Designing a minibinder against bacterial ribosomal protein bL17

The target was the bacterial large ribosomal subunit protein bL17.

Target sequence: MEHHKKFRKFGRTADYRKAFVWNLTRSLLLHGRIKTTATRAKEIRSFAEKMITRAKRDTLANRRLMLEKFDAKTVKKLFSEIAPLYKERPGGYTRILKWGNRKNDAAAVSIIELVK

Starting binder sequence: GFSEDELKEIRADSVIMAVNLFEAGDYTPEEILRKAAFPMEDKLTKELIEKYAAELEEGGEEAIDSIADELLKLLQ

Co-folded model of the target and the binder:
Amino acid sequence: MEHHKKFRKFGRTADYRKAFVWNLTRSLLLHGRIKTTATRAKEIRSFAEKMITRAKRDTLANRRLMLEKFDAKTVKKLFSEIAPLYKERPGGYTRILKWGNRKNDAAAVSIIELVK
Amino acid sequence: GFSEDELKEIRADSVIMAVNLFEAGDYTPEEILRKAAFPMEDKLTKELIEKYAAELEEGGEEAIDSIADELLKLLQ
């Protein structure tokens, strides 16, 4: 009977990091531009661009997939407003800009935004 | 518990999330707290939420750092 001892002890920071990346990606999609830590910006970019690429195929299956991850408002914006803007672009829908450090933390801050 | 480095990472992520939600302008102070402080969500009493929501509403973006410092104590 060793299951409770071997039951994972994933880094709790990694669990929270994933949740932060999801929430920040939603903010990027809704608002077009967000601040984030430089470390997170690359994760957010990768995730957001995959979501935009998939949303170019506006099917019920793809909408259902996105609704597992985001609220209805975000999914509607992704399929109806964001993905059509990039119909002719194979990728590169976001850009990352260095911003410096926020005053009271040591973490480097970047801005990530949807291109255009 | 969390290491010192882990706490710094959580603080930075939480603060940046709160800043983004505050700047967006379409979230109540309570929603901002619940979304940005989710690592501490289990430990947020109704009293703490009301206190920090009032501080955020009154102090704006500048209150976020002091709120984050107080909430991190719940992880220690």

Every structure described here, and every effect on binding, was computed rather than measured.

1. The first variant applied I16K to the starting design, which served as the template. Binder I16, in helix 1, had packed against target T36. The edit was predicted to be strongly deleterious, and the template was kept. No reliable bound structure emerged, plausibly because a long, positively charged side chain was unwelcome near target K35 and R102.

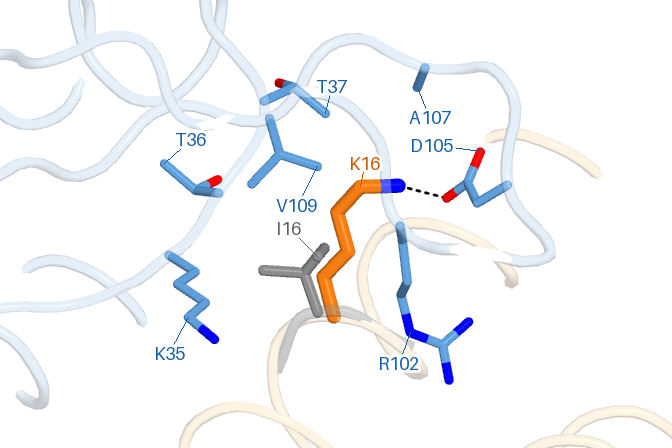
I16K is shown near target K35, T36 and R102, with the old side chain in gray, the new one in orange and target residues in blue. Here and below, any dashes link polar atoms that lie close in one sampled model; only those that persist from model to model count as bonds in the text.

2. This variant combined V19E, K35D and F38T. Binder V19 had only grazed target R102, binder K35 in helix 2 had faced the like charge of target R26, and loop residue F38 had packed against target Y16, A19 and F20. Predicted affinity increased, and this became the template. E19 formed a salt bridge with target R102, D35 formed one with target R26, and T38 hydrogen-bonded to target N23. Offering acids to the arginines probably helped, especially where attraction replaced repulsion, although no edit was tested alone.

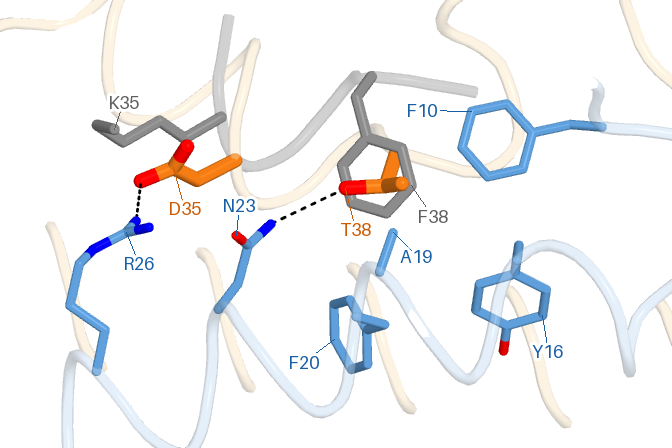
F38T and K35D are shown with target Y16, A19, F20, N23 and R26.

3. E9I and E23G both altered helix 1, where E9 had formed salt bridges with target R17 and R40, and E23 with target K35. The pair was predicted to be deleterious and was discarded. I9 scarcely reached target R40, G23 made no lasting contact, and the binder shifted on the target. Losing the charge pairs was a likely cause, though glycine also tends to destabilize helices.

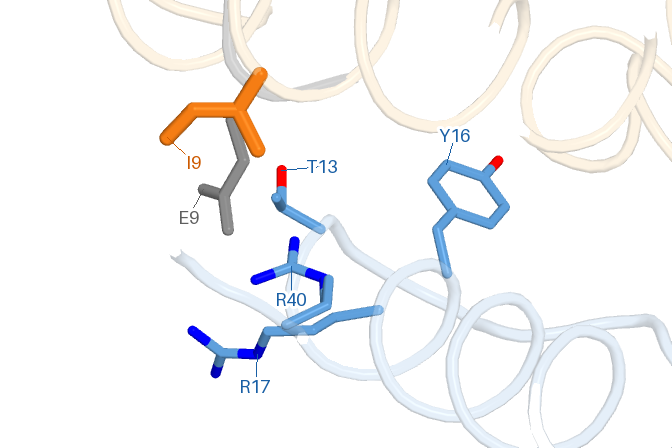
E9I is shown with target T13, Y16, R17 and R40.

4. Next came F2Y, D13N and V15L. Binder F2 had rested on target G11, and V15 on target R102. D13 had packed against target F20 and R40, with a salt bridge to the latter and a hydrogen bond to target Y16. The combination was predicted to be neutral, so the template stayed. In a shifted pose, Y2 lay against target Y16 and L15 still met target R102. N13 gave up the salt bridge but hydrogen-bonded to target T37. Gains and losses may have cancelled.

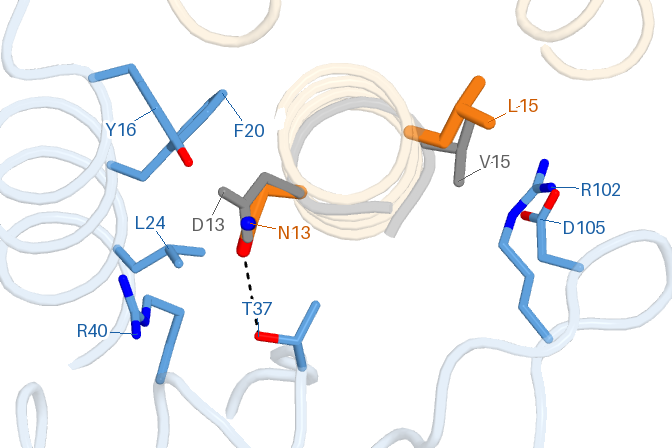
D13N and V15L are shown with target F20, T37, R40 and R102.

5. R11K, D13S and I16Q were made together. Binder R11 had paired with target D105 while lying near the like charge of target R102. D13 had engaged target Y16, F20 and R40, and I16 had packed among target K35, T36, R102 and V109. Predicted affinity decreased sharply, and none of the edits was kept. With no dependable pose, the cause remained unclear. Serine could not have maintained the salt bridge to target R40, and glutamine may have fitted poorly at binder position 16.

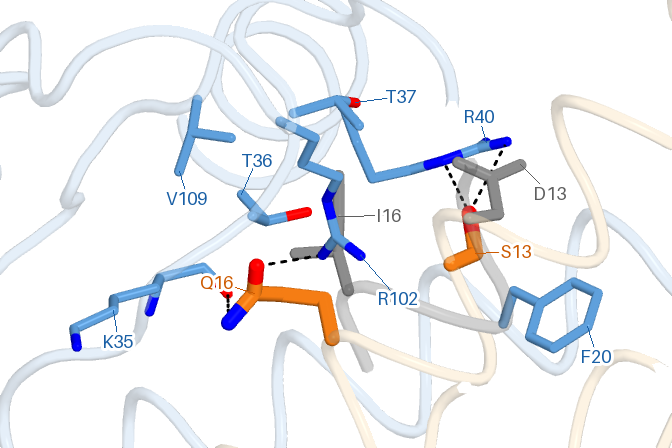
I16Q and D13S are shown with target F20, T36, R40, R102 and V109.

6. I16S alone replaced the isoleucine that had sat against target K35, T36, R102 and V109. It was predicted to be beneficial and entered the template. S16 kept the contact with target T36 and hydrogen-bonded to target R102, as the backbone of binder A12 now did too. The small hydroxyl side chain probably let the arginine settle against helix 1, making these polar contacts worth more than the lost packing.

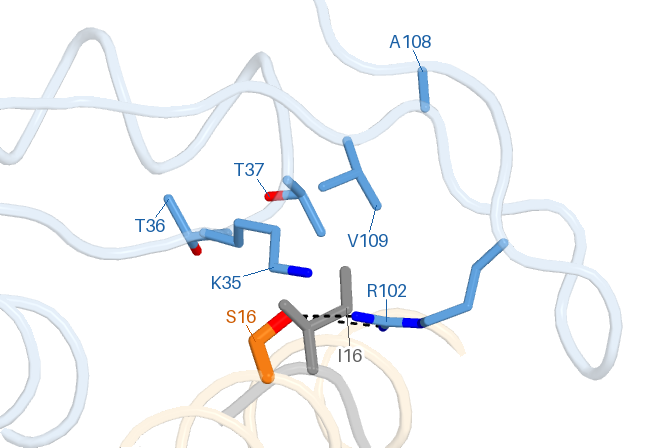
I16S is shown with target K35, T36, R102 and V109.

7. This variant paired I10V with S16D. Binder I10 had packed against target Y16, while S16 had touched target T36 and hydrogen-bonded to target R102. The prediction was a large decrease in affinity, leaving the template unchanged. The complex could not be modelled with confidence. Aspartate might seem a natural partner for the arginine, but burying its charge could have been costly. The shorter valine may also have contributed.

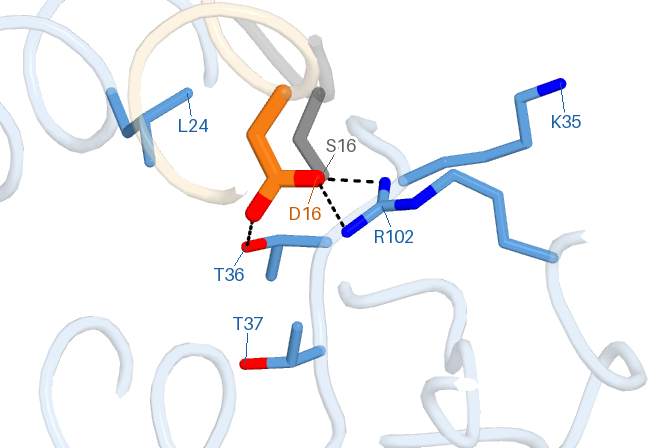
S16D is shown with target K35, T36, T37 and R102.

8. E9A was combined with E41R. Binder E9 had hydrogen-bonded to target Y16 and formed salt bridges with target R17 and R40, whereas loop residue E41 had no consistent partner. Together they were predicted to be strongly deleterious and were dropped. Neither new residue held a contact, and binder Y27 lost a hydrogen bond to target H31. As in variant 3, removing E9 was a likely cause, though the charge reversal at 41 may also have hurt against this basic target.

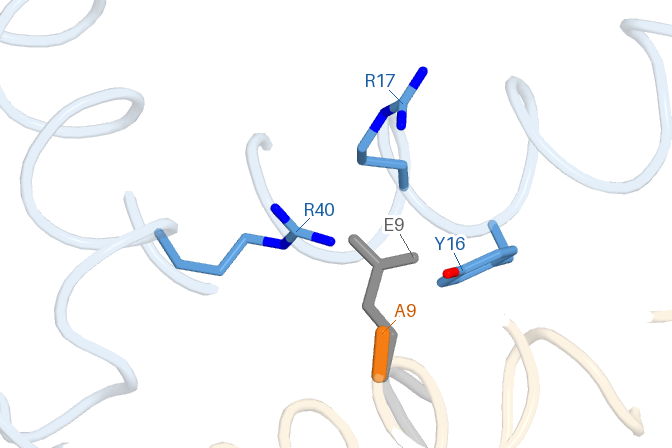
E9A is shown with target Y16, R17 and R40.

9. D65E lengthened an acidic side chain in helix 4 that had packed against and hydrogen-bonded to target N104. Predicted affinity decreased, and the template kept D65. Glutamate preserved those contacts but came close to the like charge of target D105, and the hydrogen bond from the binder A12 backbone to target R102 disappeared. The added reach apparently brought repulsion without a useful new partner.

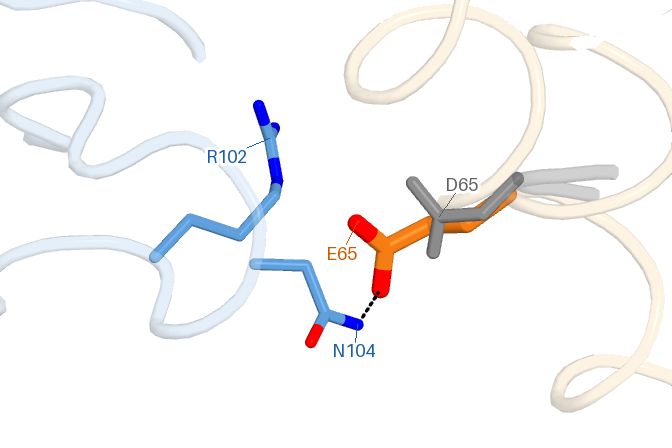
D65E is shown with target R102 and N104.

10. The next edits were M17K and D35R. Binder M17 had packed against target N23 and L24. D35 had formed a salt bridge with target R26 and a backbone hydrogen bond with target N23. This variant was predicted to be highly deleterious and was set aside. It yielded no trustworthy pose. Either edit could have been responsible, since one put a charge beside a hydrophobic leucine and the other restored a positive charge opposite target R26.

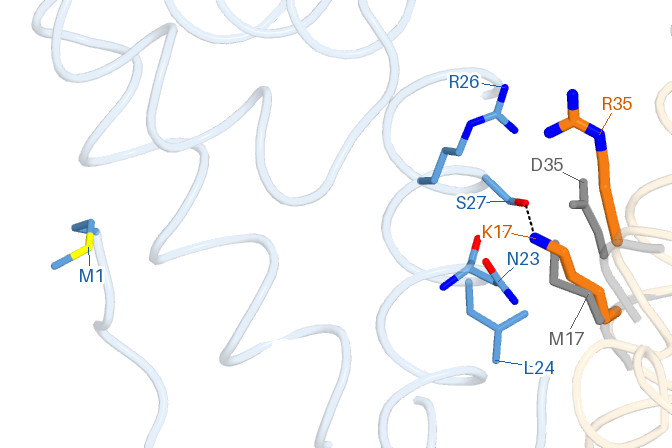
M17K and D35R are shown with target N23, L24 and R26.

11. S16I, a return to the original residue, was tried with E41K. Binder S16 had contacted target T36 and R102, while E41 had no steady contact. Affinity was predicted to decrease, so the template stood. Isoleucine again packed among target K35, T36, R102 and V109, but the hydrogen bonds from binder positions 12 and 16 to that arginine were gone. This mirrored variant 6, suggesting that the reversion mattered, although K41, which found no partner, could have added to the loss.

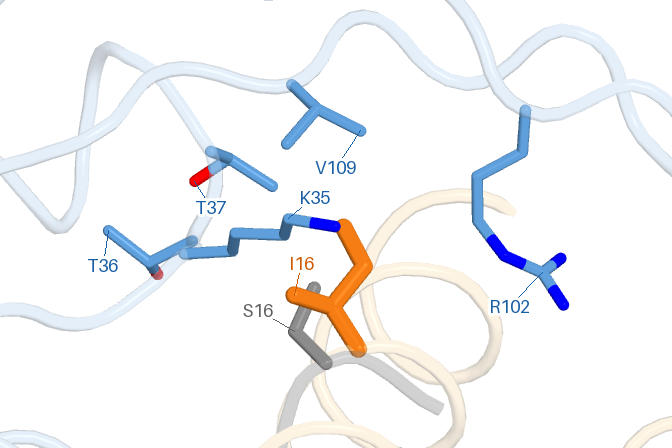
S16I is shown with target K35, T36, R102 and V109.

12. Y27F removed the hydroxyl from a binder loop tyrosine that had both packed against and hydrogen-bonded to target H31. The edit was predicted to be deleterious and was not retained. The ring still lay against the histidine, so the missing hydrogen bond was the simplest explanation.

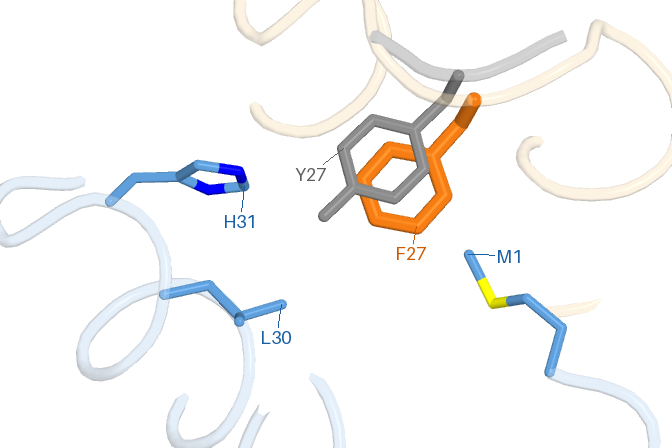
Y27F is shown with target M1, L30 and H31.

13. N20R and D65Q were introduced together. Binder N20 had packed against target I34 and hydrogen-bonded to the backbone of target K35, while D65 had engaged target N104. A steep decrease in predicted affinity followed, and the template was unchanged. No convincing pose was found. Arginine may have been too long for a site where asparagine reached the target backbone directly, but its effect could not be separated from that of D65Q.

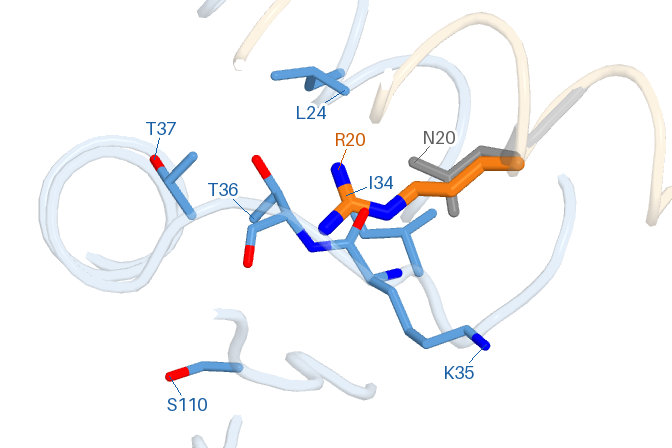
N20R is shown near target I34, K35 and T36, with the variant laid onto the earlier design's pose.

14. S16W put a large aromatic ring where serine had touched target T36 and hydrogen-bonded to target R102. It was predicted to be strongly deleterious, and serine stayed. Tryptophan packed against target T36, R102 and V109, but the binder lost the A12 backbone hydrogen bond to target R102 and the R11 salt bridge to target D105. Its bulk probably disturbed this polar network, and a new salt bridge from binder D65 to target R102 did not compensate.

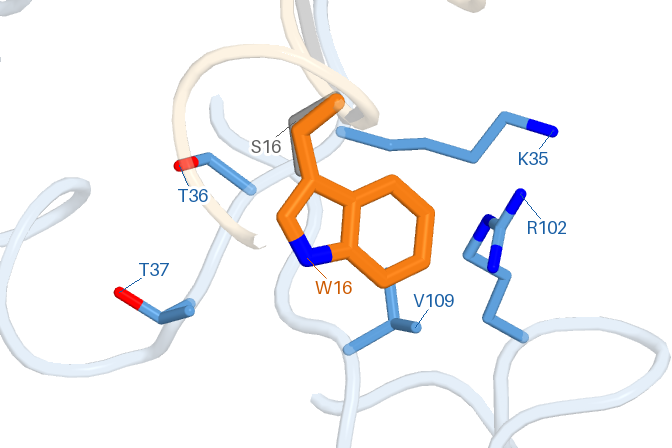
S16W is shown with target T36, R102 and V109.

15. S14M and M17L changed neighboring turns of helix 1. Binder S14 had lain against target F20, and M17 against target N23 and L24. Predicted affinity increased, and both edits joined the template. Each new residue kept its predecessor's partners, while binder T38 lost its hydrogen bond to target N23, so the contacts alone did not explain the gain. Methionine may have covered the phenylalanine better, leucine may have fitted more snugly, and both favor helices.

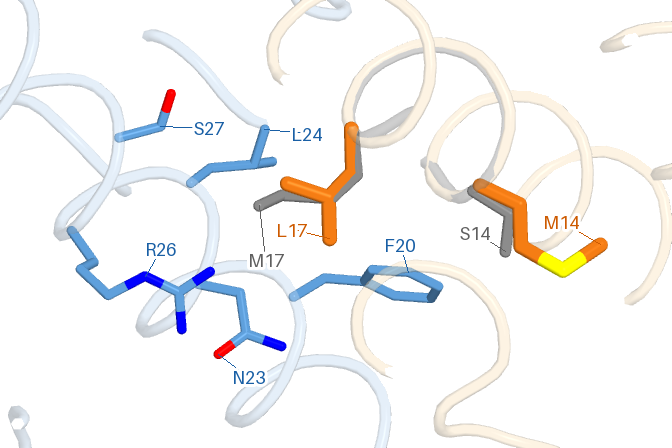
M17L and S14M are shown with target F20, N23 and L24.

16. M14F exchanged the methionine resting on target F20 for an aromatic residue. The change was predicted to be deleterious, so M14 remained. F14 still met target F20, but binder T38 lost contact with target A19, and binder P39 moved from target Y16 to A19. The rigid ring may have displaced the neighboring binder loop where flexible methionine could adapt.

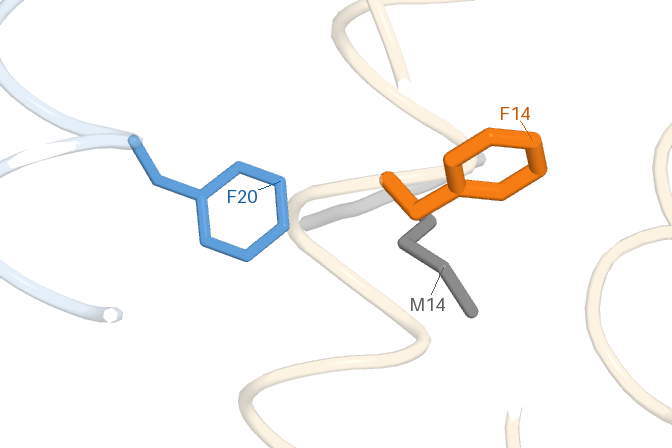
M14F is shown with target F20.

17. D65T replaced the aspartate that had packed against and hydrogen-bonded to target N104. Predicted affinity decreased, and the template was retained. Threonine kept the packing without the hydrogen bond, and the binder A12 backbone again lost its bond to target R102. Taken with variant 9, this suggested that both the length and the carboxylate of aspartate suited the site.

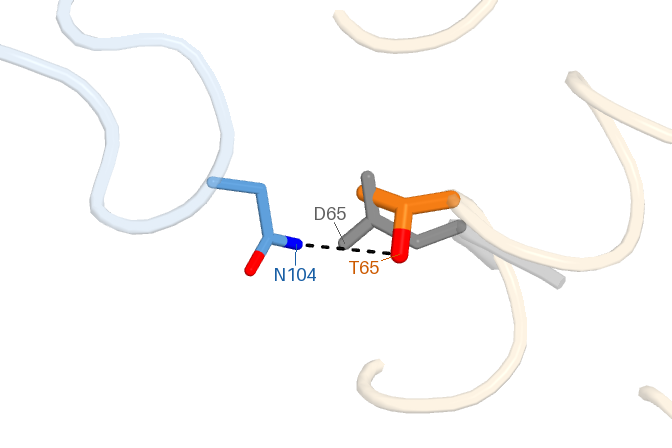
D65T is shown with target N104.

The best design overall was variant 15, which carried S14M, I16S, M17L, V19E, K35D and F38T. Its interface was modelled with confidence, and its predicted affinity was far higher than that of the starting design.

Final binder sequence: GFSEDELKEIRADMVSLAENLFEAGDYTPEEILRDAATPMEDKLTKELIEKYAAELEEGGEEAIDSIADELLKLLQ

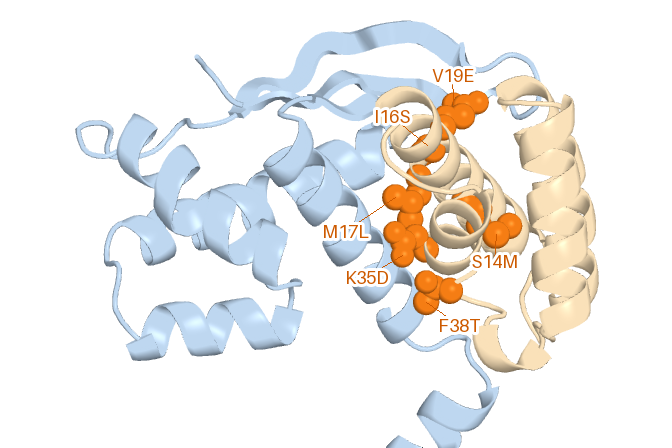
The final complex is shown with the target in pale blue, the binder in pale orange and the side chains that differ from the start as orange spheres.

The predictions favored a binder that met this target's basic residues with well-placed acids. Binder E9 paired with target R17 and R40, D13 with R40, E19 with R102, E23 with K35, and D35 with R26. These acids were only ever edited in combination, so their individual worth remained uncertain, and D13N was tolerated in one variant.

Helix 1 carried most of the interface. At binder position 16, the predictions favored small, uncharged serine, which hydrogen-bonded to target R102 alongside the A12 backbone. Nonpolar side chains suited the patch around target Y16, F20 and L24, which was covered by binder F2, I10, M14, L17 and P39, with methionine preferred to phenylalanine at 14. Binder N20 reached the backbone of target K35. Elsewhere, tyrosine was favored at binder position 27 beside target H31, and aspartate at 65 beside target N104.

The predictions argued against bulk or charge at binder position 16, and against lengthening or neutralizing D65. Every variant that introduced a new positive charge also lost predicted affinity, though only I16K tested this alone. Extra packing was generally a poor trade when it cost the hydrogen bonds to target R102.